# Mutations in a minibinder against a bacterial abasic site processing protein

Target, the abasic site processing protein: MCGRFSNFSPLDVLRNRFRVDPPDEPVYPRYNAAPGQKLIVIPMDDPHKMHFYKWGLIPSWARDPKIGNSLINARSETLKEKPAFRGSLNRRRCLVLADGFYEWKTTSGRKVPYRVELRGREPFAMAGLCSTWKDPDGKSIDTFAIVTTNANEIVGTIHDRMPVIFTPEQESKWIDLSFDFQEVNQYLLPYSENDMEIYPISTLVNNPKNDIPEILEPIR

Starting minibinder, 67 residues: SKQEELEEAIYYANFFGRHFLSFLNLSRRSKREFGKGSEGHVQYLQLAIYNFKKYLQAEQRIKELLQ

Computed backbone of the complex, before any changes:
Amino acid sequence: MCGRFSNFSPLDVLRNRFRVDPPDEPVYPRYNAAPGQKLIVIPMDDPHKMHFYKWGLIPSWARDPKIGNSLINARSETLKEKPAFRGSLNRRRCLVLADGFYEWKTTSGRKVPYRVELRGREPFAMAGLCSTWKDPDGKSIDTFAIVTTNANEIVGTIHDRMPVIFTPEQESKWIDLSFDFQEVNQYLLPYSENDMEIYPISTLVNNPKNDIPEILEPIR
Amino acid sequence: SKQEELEEAIYYANFFGRHFLSFLNLSRRSKREFGKGSEGHVQYLQLAIYNFKKYLQAEQRIKELLQ
Repeated sequence: MCGRFSNFSPLDVLRNRFRVDPPDEPVYPRYNAAPGQKLIVIPMDDPHKMHFYKWGLIPSWARDPKIGNSLINARSETLKEKPAFRGSLNRRRCLVLADGFYEWKTTSGRKVPYRVELRGREPFAMAGLCSTWKDPDGKSIDTFAIVTTNANEIVGTIHDRMPVIFTPEQESKWIDLSFDFQEVNQYLLPYSENDMEIYPISTLVNNPKNDIPEILEPIR
Repeated sequence: SKQEELEEAIYYANFFGRHFLSFLNLSRRSKREFGKGSEGHVQYLQLAIYNFKKYLQAEQRIKELLQ
């Protein structure tokens, strides 16, 4: 399960890498992005602009928006079977922008956090699904979930799941309205471990209020 | 033990040294692409400087342990 990530990449770097317009709100570094926060996505229904969507997918049919608190990940293996996700597959895909993610390894009953990032610290896109829910007053809330897959070998040393991370070519197809889900489902695979680095970090990351660069520091 | 402390300090020097160089490279690339004073130039440079200070602290610790 992916429950924490970072995006501290500068706005001009993100604009250039993903070839998109900036969002309407200011962009600040996020070292410790957590569920319930509004985070940067590129949705397929407006694919040339960054948006802030809330992490925790609220299906459009939901009566109680609190369901979103438990819908932060979507398992790639069962997307078509899940009522919460299947309605988003053809027209509500998105890219979730990040430059690293965090996972906890359970060792002798203790959880040790690790940071996973790409070599060279380049930003990347994770596969997402999004939805728009309307509250009783008619206001729209846009939300997303991160699509997960089986871990590759290096992430597998700490956890059995990882976010789906795309190559740039796969990114463009995932958010292209001309491709239906059956055509892009093939890309929901583990990213190559050859381009990833993993290292343990302090428990500073455990509190999502700690949004500071010291989280990136290793422990031994 | 003193050996464990030395191994730890060397580990940190190597980590912060690599990350300094990585962020410095990203800063320089951003300066070329987006110009002096751009977000990528400045923000990556700040991260490079942070890691360089940490690197110097680890190097000083190594010197102390080798005395």

The binder laid two helices across a site made largely of target loops. Helix 1 set aromatic side chains around target Pro218, passed Arg121 and Glu122, and reached a target helix bearing Asp12, Val13 and Asn16. Helix 2 met the target's Phe8 to Val13 stretch and its acidic Glu214 and Glu217.

All structures and binding changes described here were computed, not observed in experiments. Every mutation was in the binder and was made on the best design so far.

## Lys54→Tyr

The Lys54→Tyr variant was assessed, and the predicted verdict was strongly detrimental. In helix 2, Lys54 had formed a salt bridge with target Glu217, which a neutral tyrosine could not replace. The variant could not be placed reliably on the target, so blaming the lost charge pair remained an inference. The starting design was kept.

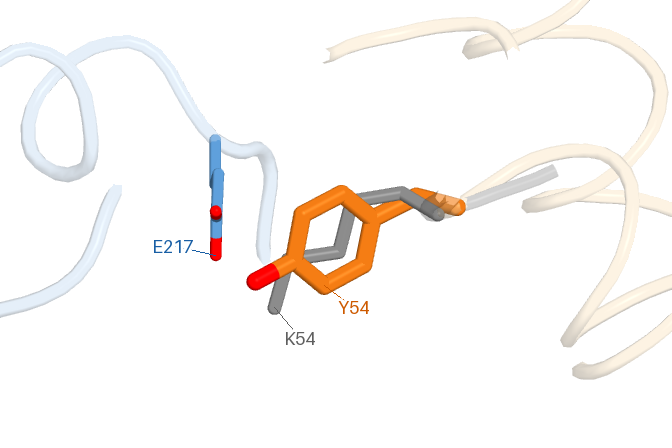
Lys54→Tyr beside target Glu217, with the old side chain in gray, the new one in orange and the target in blue. Here and below, any dashes link polar atoms that lie close in one sampled model; a bond that most other predictions lack is treated as absent in the text.

## His19→Tyr

For His19→Tyr, the prediction was enhanced binding. Histidine at this helix 1 position had rested against target Arg121 and hydrogen-bonded to it. Tyrosine kept both interactions, added hydrogen bonds to target Glu117 and Tyr199, and lay against Tyr199. Binder Ser22 also gained a hydrogen bond to target Arg121.

Either the polar contacts or the larger, more hydrophobic side chain might have helped, and this comparison alone could not separate them. The variant became the best design so far.

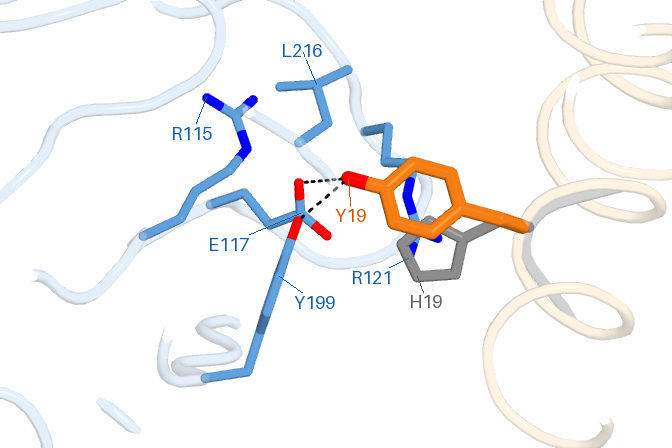
His19→Tyr among target Glu117, Arg121 and Tyr199.

## Tyr44→Asn

The Tyr44→Asn variant was predicted to bind far less strongly than the best design so far. Tyr44, in helix 2, had covered target Pro10 and Val13. A short, polar asparagine probably suited that nonpolar patch poorly, although no trustworthy bound structure emerged to confirm this. Tyr44 stayed.

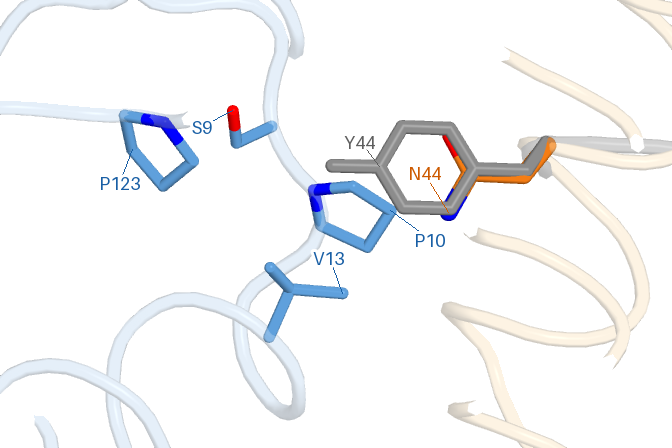
Tyr44→Asn near target Ser9, Pro10, Val13 and Pro123.

## Tyr12→Phe

The computed verdict on Tyr12→Phe was that it made little difference. Tyr12, in helix 1, had leaned on target Pro218; phenylalanine did the same and also reached Ile219. The hydroxyl therefore seemed dispensable, and the extra contact brought no clear benefit. The mutation was not carried forward.

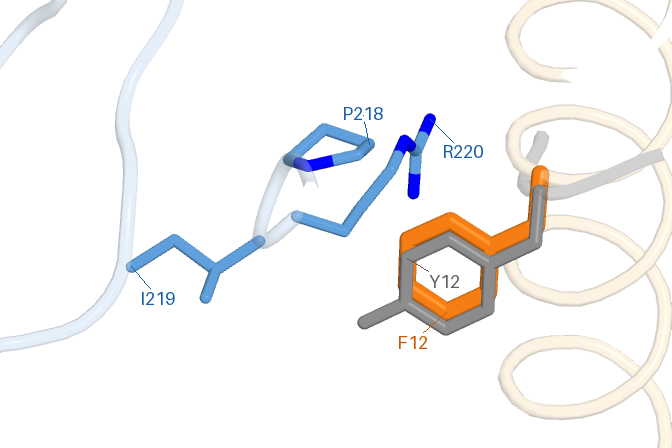
Tyr12→Phe beside target Pro218, Ile219 and Arg220.

## Phe34→Trp

For Phe34→Trp, the prediction was greatly reduced binding. Phe34, late in helix 1, had fitted against target Asp12, Val13 and Asn16. Tryptophan kept the two polar neighbours but lost Val13, and the hydrogen bond from binder Ser22 to target Arg121 disappeared. The bulkier ring may have been unable to settle against the hydrophobic part of this patch. Phe34 was retained.

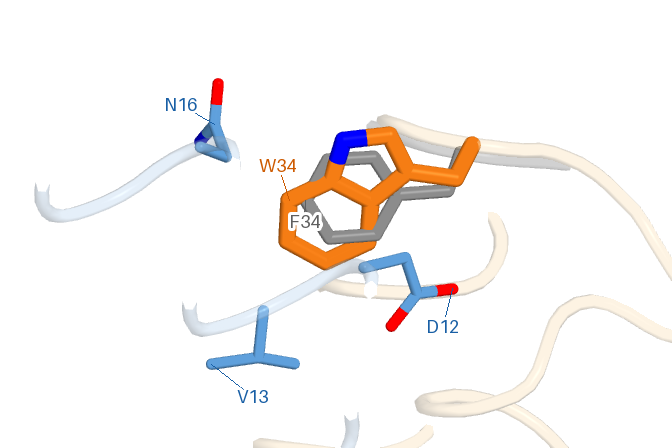
Phe34→Trp against target Asp12, Val13 and Asn16.

## Leu26→Met

The Leu26→Met variant was expected to bind about as strongly as the best design so far. Leu26, in helix 1, had only grazed target Gly120, Arg121 and Glu122, and methionine merely brushed the first two. Elsewhere, binder Tyr19 gained a hydrogen bond to target Glu197, while Ser22 lost its bond to target Arg121. Exchanging similar side chains at the rim apparently mattered little, and leucine stayed.

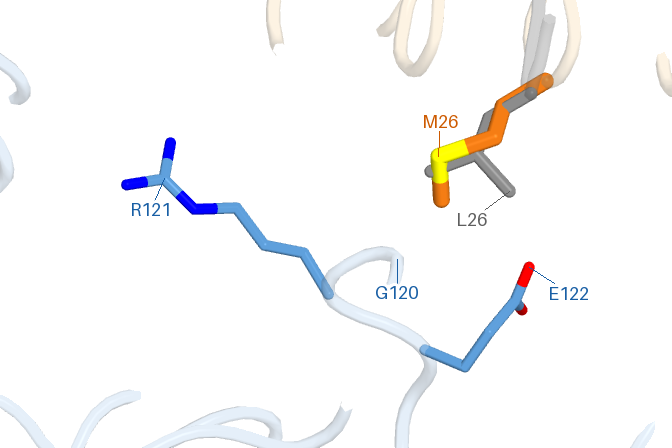
Leu26→Met near target Gly120, Arg121 and Glu122.

## Tyr19→Met

Tyr19→Met was evaluated, and its predicted effect was inconsequential. Methionine still lay against target Arg121, but gave up tyrosine's hydrogen bonds to target Glu117, Arg121 and Tyr199 and its packing with Tyr199. Binder Ser22 also lost its hydrogen bond.

This suggested that tyrosine's advantage over histidine owed more to hydrophobic packing than to polar contacts. Interface hydrogen bonds often yield little because they replace bonds to water. Tyr19 was kept.

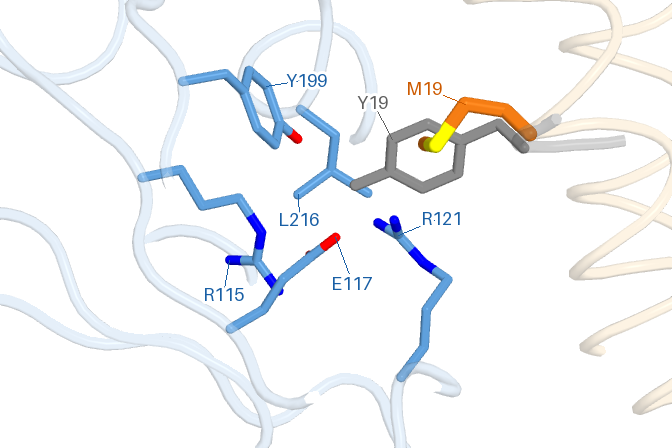
Tyr19→Met among target Glu117, Arg121 and Tyr199.

## Phe23→Met

The prediction for Phe23→Met was reduced binding. In helix 1, Phe23 had spanned target Phe8 and Arg121, whereas methionine reached only Arg121. Binder Tyr19 gained a hydrogen bond to target Glu197 and Ser22 lost its bond to target Arg121, but the same exchange had accompanied Leu26→Met without evident cost. The missing aromatic contact was thus the likelier cause in this design, and Phe23 remained.

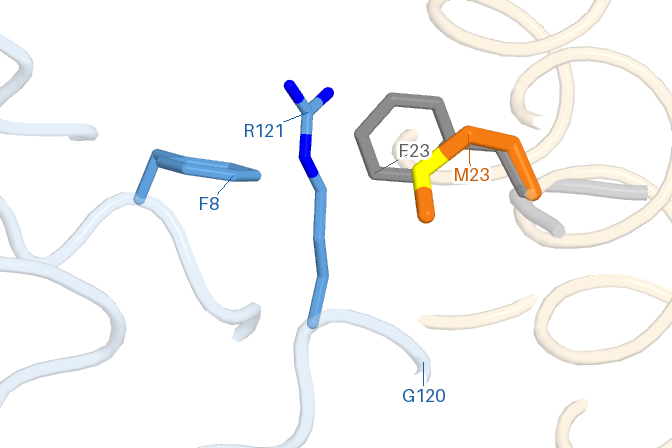
Phe23→Met beside target Phe8, Gly120 and Arg121.

## Ser22→Thr

The Ser22→Thr variant was predicted to bind more strongly than the best design so far. Serine, in helix 1, had touched target Arg121 and hydrogen-bonded to it. Threonine instead sat against target Gly120, and binder Tyr19 gained a hydrogen bond to target Glu197.

That bond had appeared before without an improvement, so a more plausible explanation was threonine's extra methyl group fitting against the exposed glycine backbone. The design carrying Tyr19 and Thr22 became the best so far.

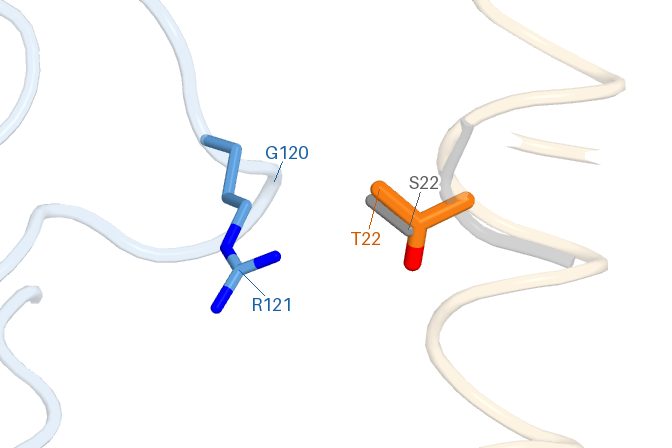
Ser22→Thr beside target Gly120 and Arg121.

## Phe23→Ala

The computed verdict on Phe23→Ala was detrimental. Cutting the ring back to a methyl group removed the packing against target Phe8 and Arg121 and left no lasting contact with the target. Alanine was probably too small to fill this space, and the mutation was dropped.

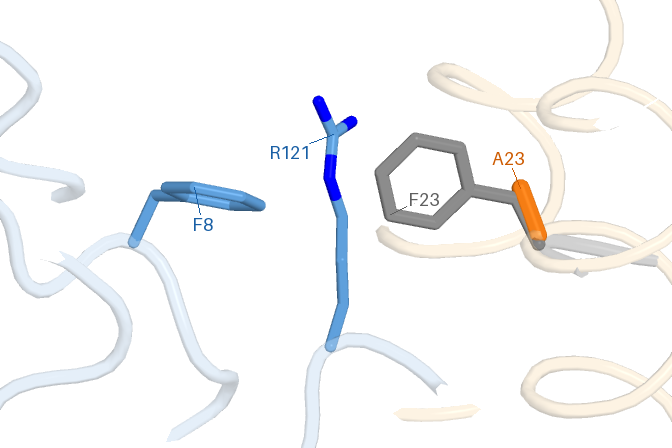
Phe23→Ala with target Phe8 and Arg121.

## Phe23→Met alongside Thr22

Phe23→Met was examined again, now next to Thr22, and the prediction was essentially unchanged binding. Methionine only skimmed target Phe8 and Arg121, where phenylalanine had packed against both. These contacts did not explain why the earlier penalty vanished, though the result suggested that a mutation's cost could depend on its neighbours. Phe23 was kept.

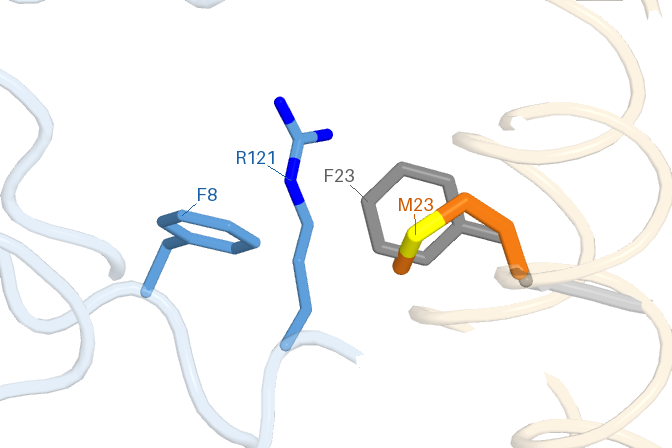
Phe23→Met with target Phe8 and Arg121.

## Tyr19→Arg

The Tyr19→Arg variant was expected to bind less strongly than the best design so far. Tyrosine had hydrogen-bonded to target Glu117 and Glu197 while resting on Arg121. Arginine kept that packing, formed a salt bridge with Glu117 and hydrogen-bonded to target Tyr199, but brought its positive charge close to target Arg115 and Arg121.

Binder Arg18 also lost its salt bridge with target Glu197, binder Tyr50 lost its packing against target Glu217, and Thr22 shifted from target Gly120 to Arg121. Repulsion and these losses plausibly outweighed the new salt bridge. Tyr19 stayed.

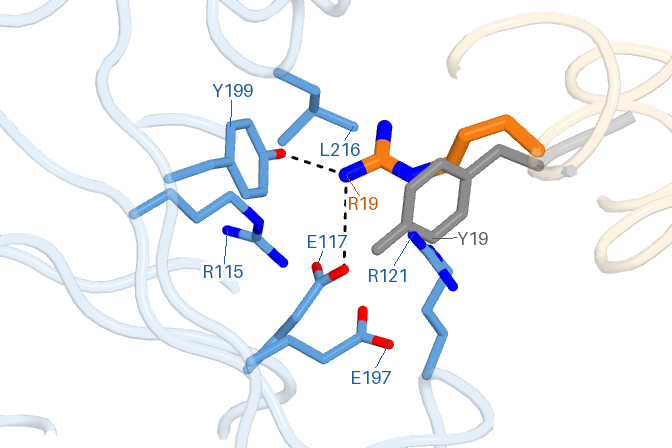
Tyr19→Arg among target Arg115, Glu117, Arg121, Glu197 and Tyr199.

## Phe15→Ile

Phe15→Ile was assessed, and the predicted verdict was severely detrimental. Phe15, in helix 1, had bridged target Tyr199 and Pro218; isoleucine touched only Pro218. Binder Tyr11 and Tyr12 both came off that proline, and Tyr19 lost its hydrogen bond to target Glu117.

New packing of binder Tyr19 against target Pro218, and of Thr22 against target Arg121, did not compensate. The flat ring seemed to organize an aromatic cluster in a way that the shorter, branched isoleucine could not. Phe15 was retained.

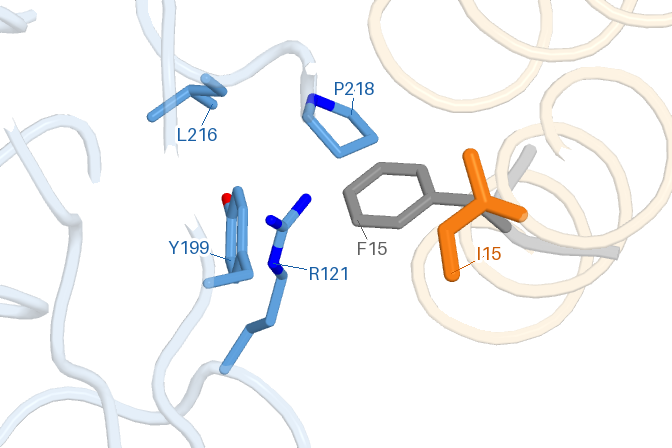
Phe15→Ile near target Arg121, Tyr199, Leu216 and Pro218.

## Tyr19→Ile

For Tyr19→Ile, the prediction was no appreciable change in binding. Isoleucine lost the hydrogen bonds to target Glu117 and Glu197 but stayed against Arg121, which binder Thr22 now touched too. Like methionine, it supported the inference that uncharged bulk was enough here. The mutation was not adopted.

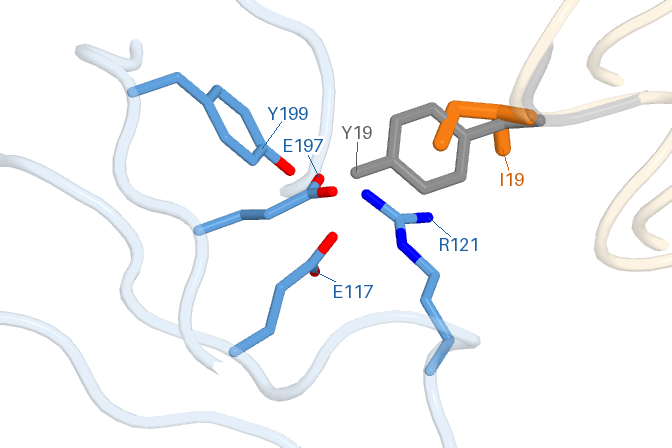
Tyr19→Ile among target Glu117, Arg121, Glu197 and Tyr199.

## Glu39→Pro

The Glu39→Pro variant was predicted to bind about as strongly as the best design so far. Glu39, early in helix 2, had packed against target Asp12 and made backbone-mediated hydrogen bonds with it, at the price of placing like charges together. Proline kept only the packing. Relief of repulsion may have offset the lost bonds, and helices often tolerate proline near their start. Glu39 stayed.

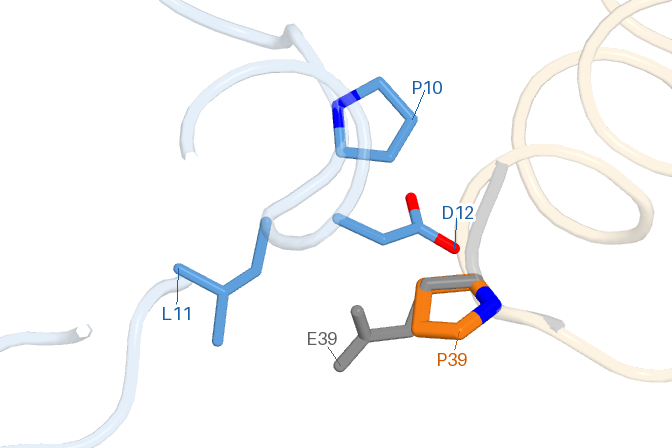
Glu39→Pro beside target Pro10, Leu11 and Asp12.

## Glu33→Lys

The computed effect of Glu33→Lys was inconsequential. Both side chains at this helix 1 position made only glancing contact with target Asn16, so the charge reversal probably lay too far out to matter. Glu33 was kept.

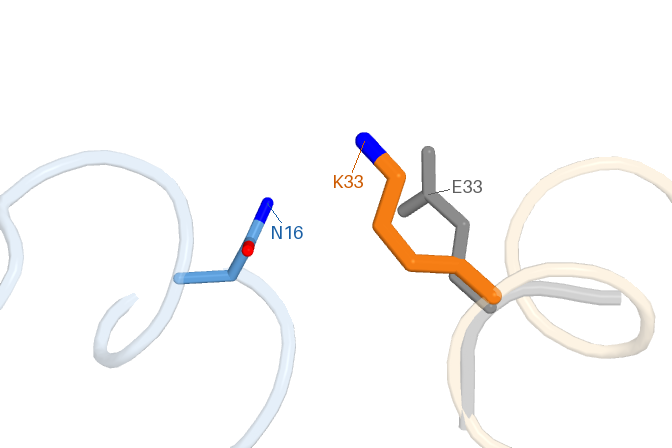
Glu33→Lys near target Asn16.

## His19→Tyr with Ser22→Thr

The best design overall combined His19→Tyr and Ser22→Thr. It was predicted to bind far better than the starting design, and its interface was modelled with confidence.

Final sequence: SKQEELEEAIYYANFFGRYFLTFLNLSRRSKREFGKGSEGHVQYLQLAIYNFKKYLQAEQRIKELLQ

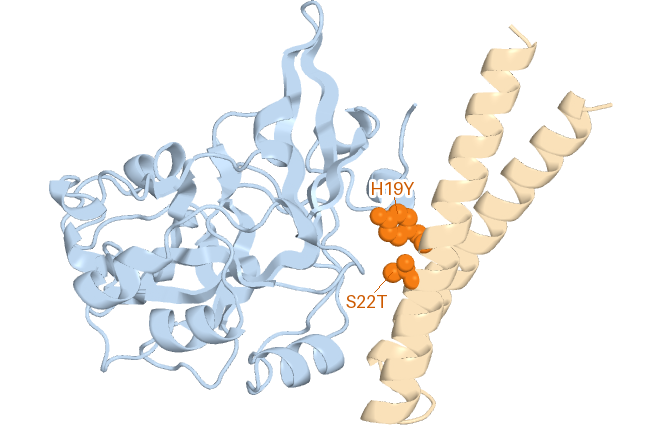
The whole final complex, with the target in pale blue, the binder in pale orange and the mutated side chains, Tyr19 and Thr22, as orange spheres.

## What this target wanted from a binder

The predictions most strongly favored keeping four binder residues: Phe15 against target Tyr199 and Pro218, Phe34 against the target helix at Val13, Tyr44 over target Pro10 and Val13, and Lys54 opposite target Glu217. This pointed to well-fitted aromatic rings at the first three positions and a positive charge at the fourth, although each was probed with only one replacement.

Along the target's Gly120 and Arg121 loop, they favored threonine at binder position 22 and a sizeable uncharged side chain at 19, where methionine and isoleucine each roughly matched tyrosine. Phenylalanine was the safest choice at 23, with methionine tolerated only alongside Thr22. The mutations tried at binder positions 12, 26, 33 and 39 made little difference.

The predictions argued against removing the rings at binder positions 15 and 44, enlarging the ring at 34, shrinking 23 to alanine, trading Lys54 for tyrosine, or placing a positive charge at 19 beside the target's arginines.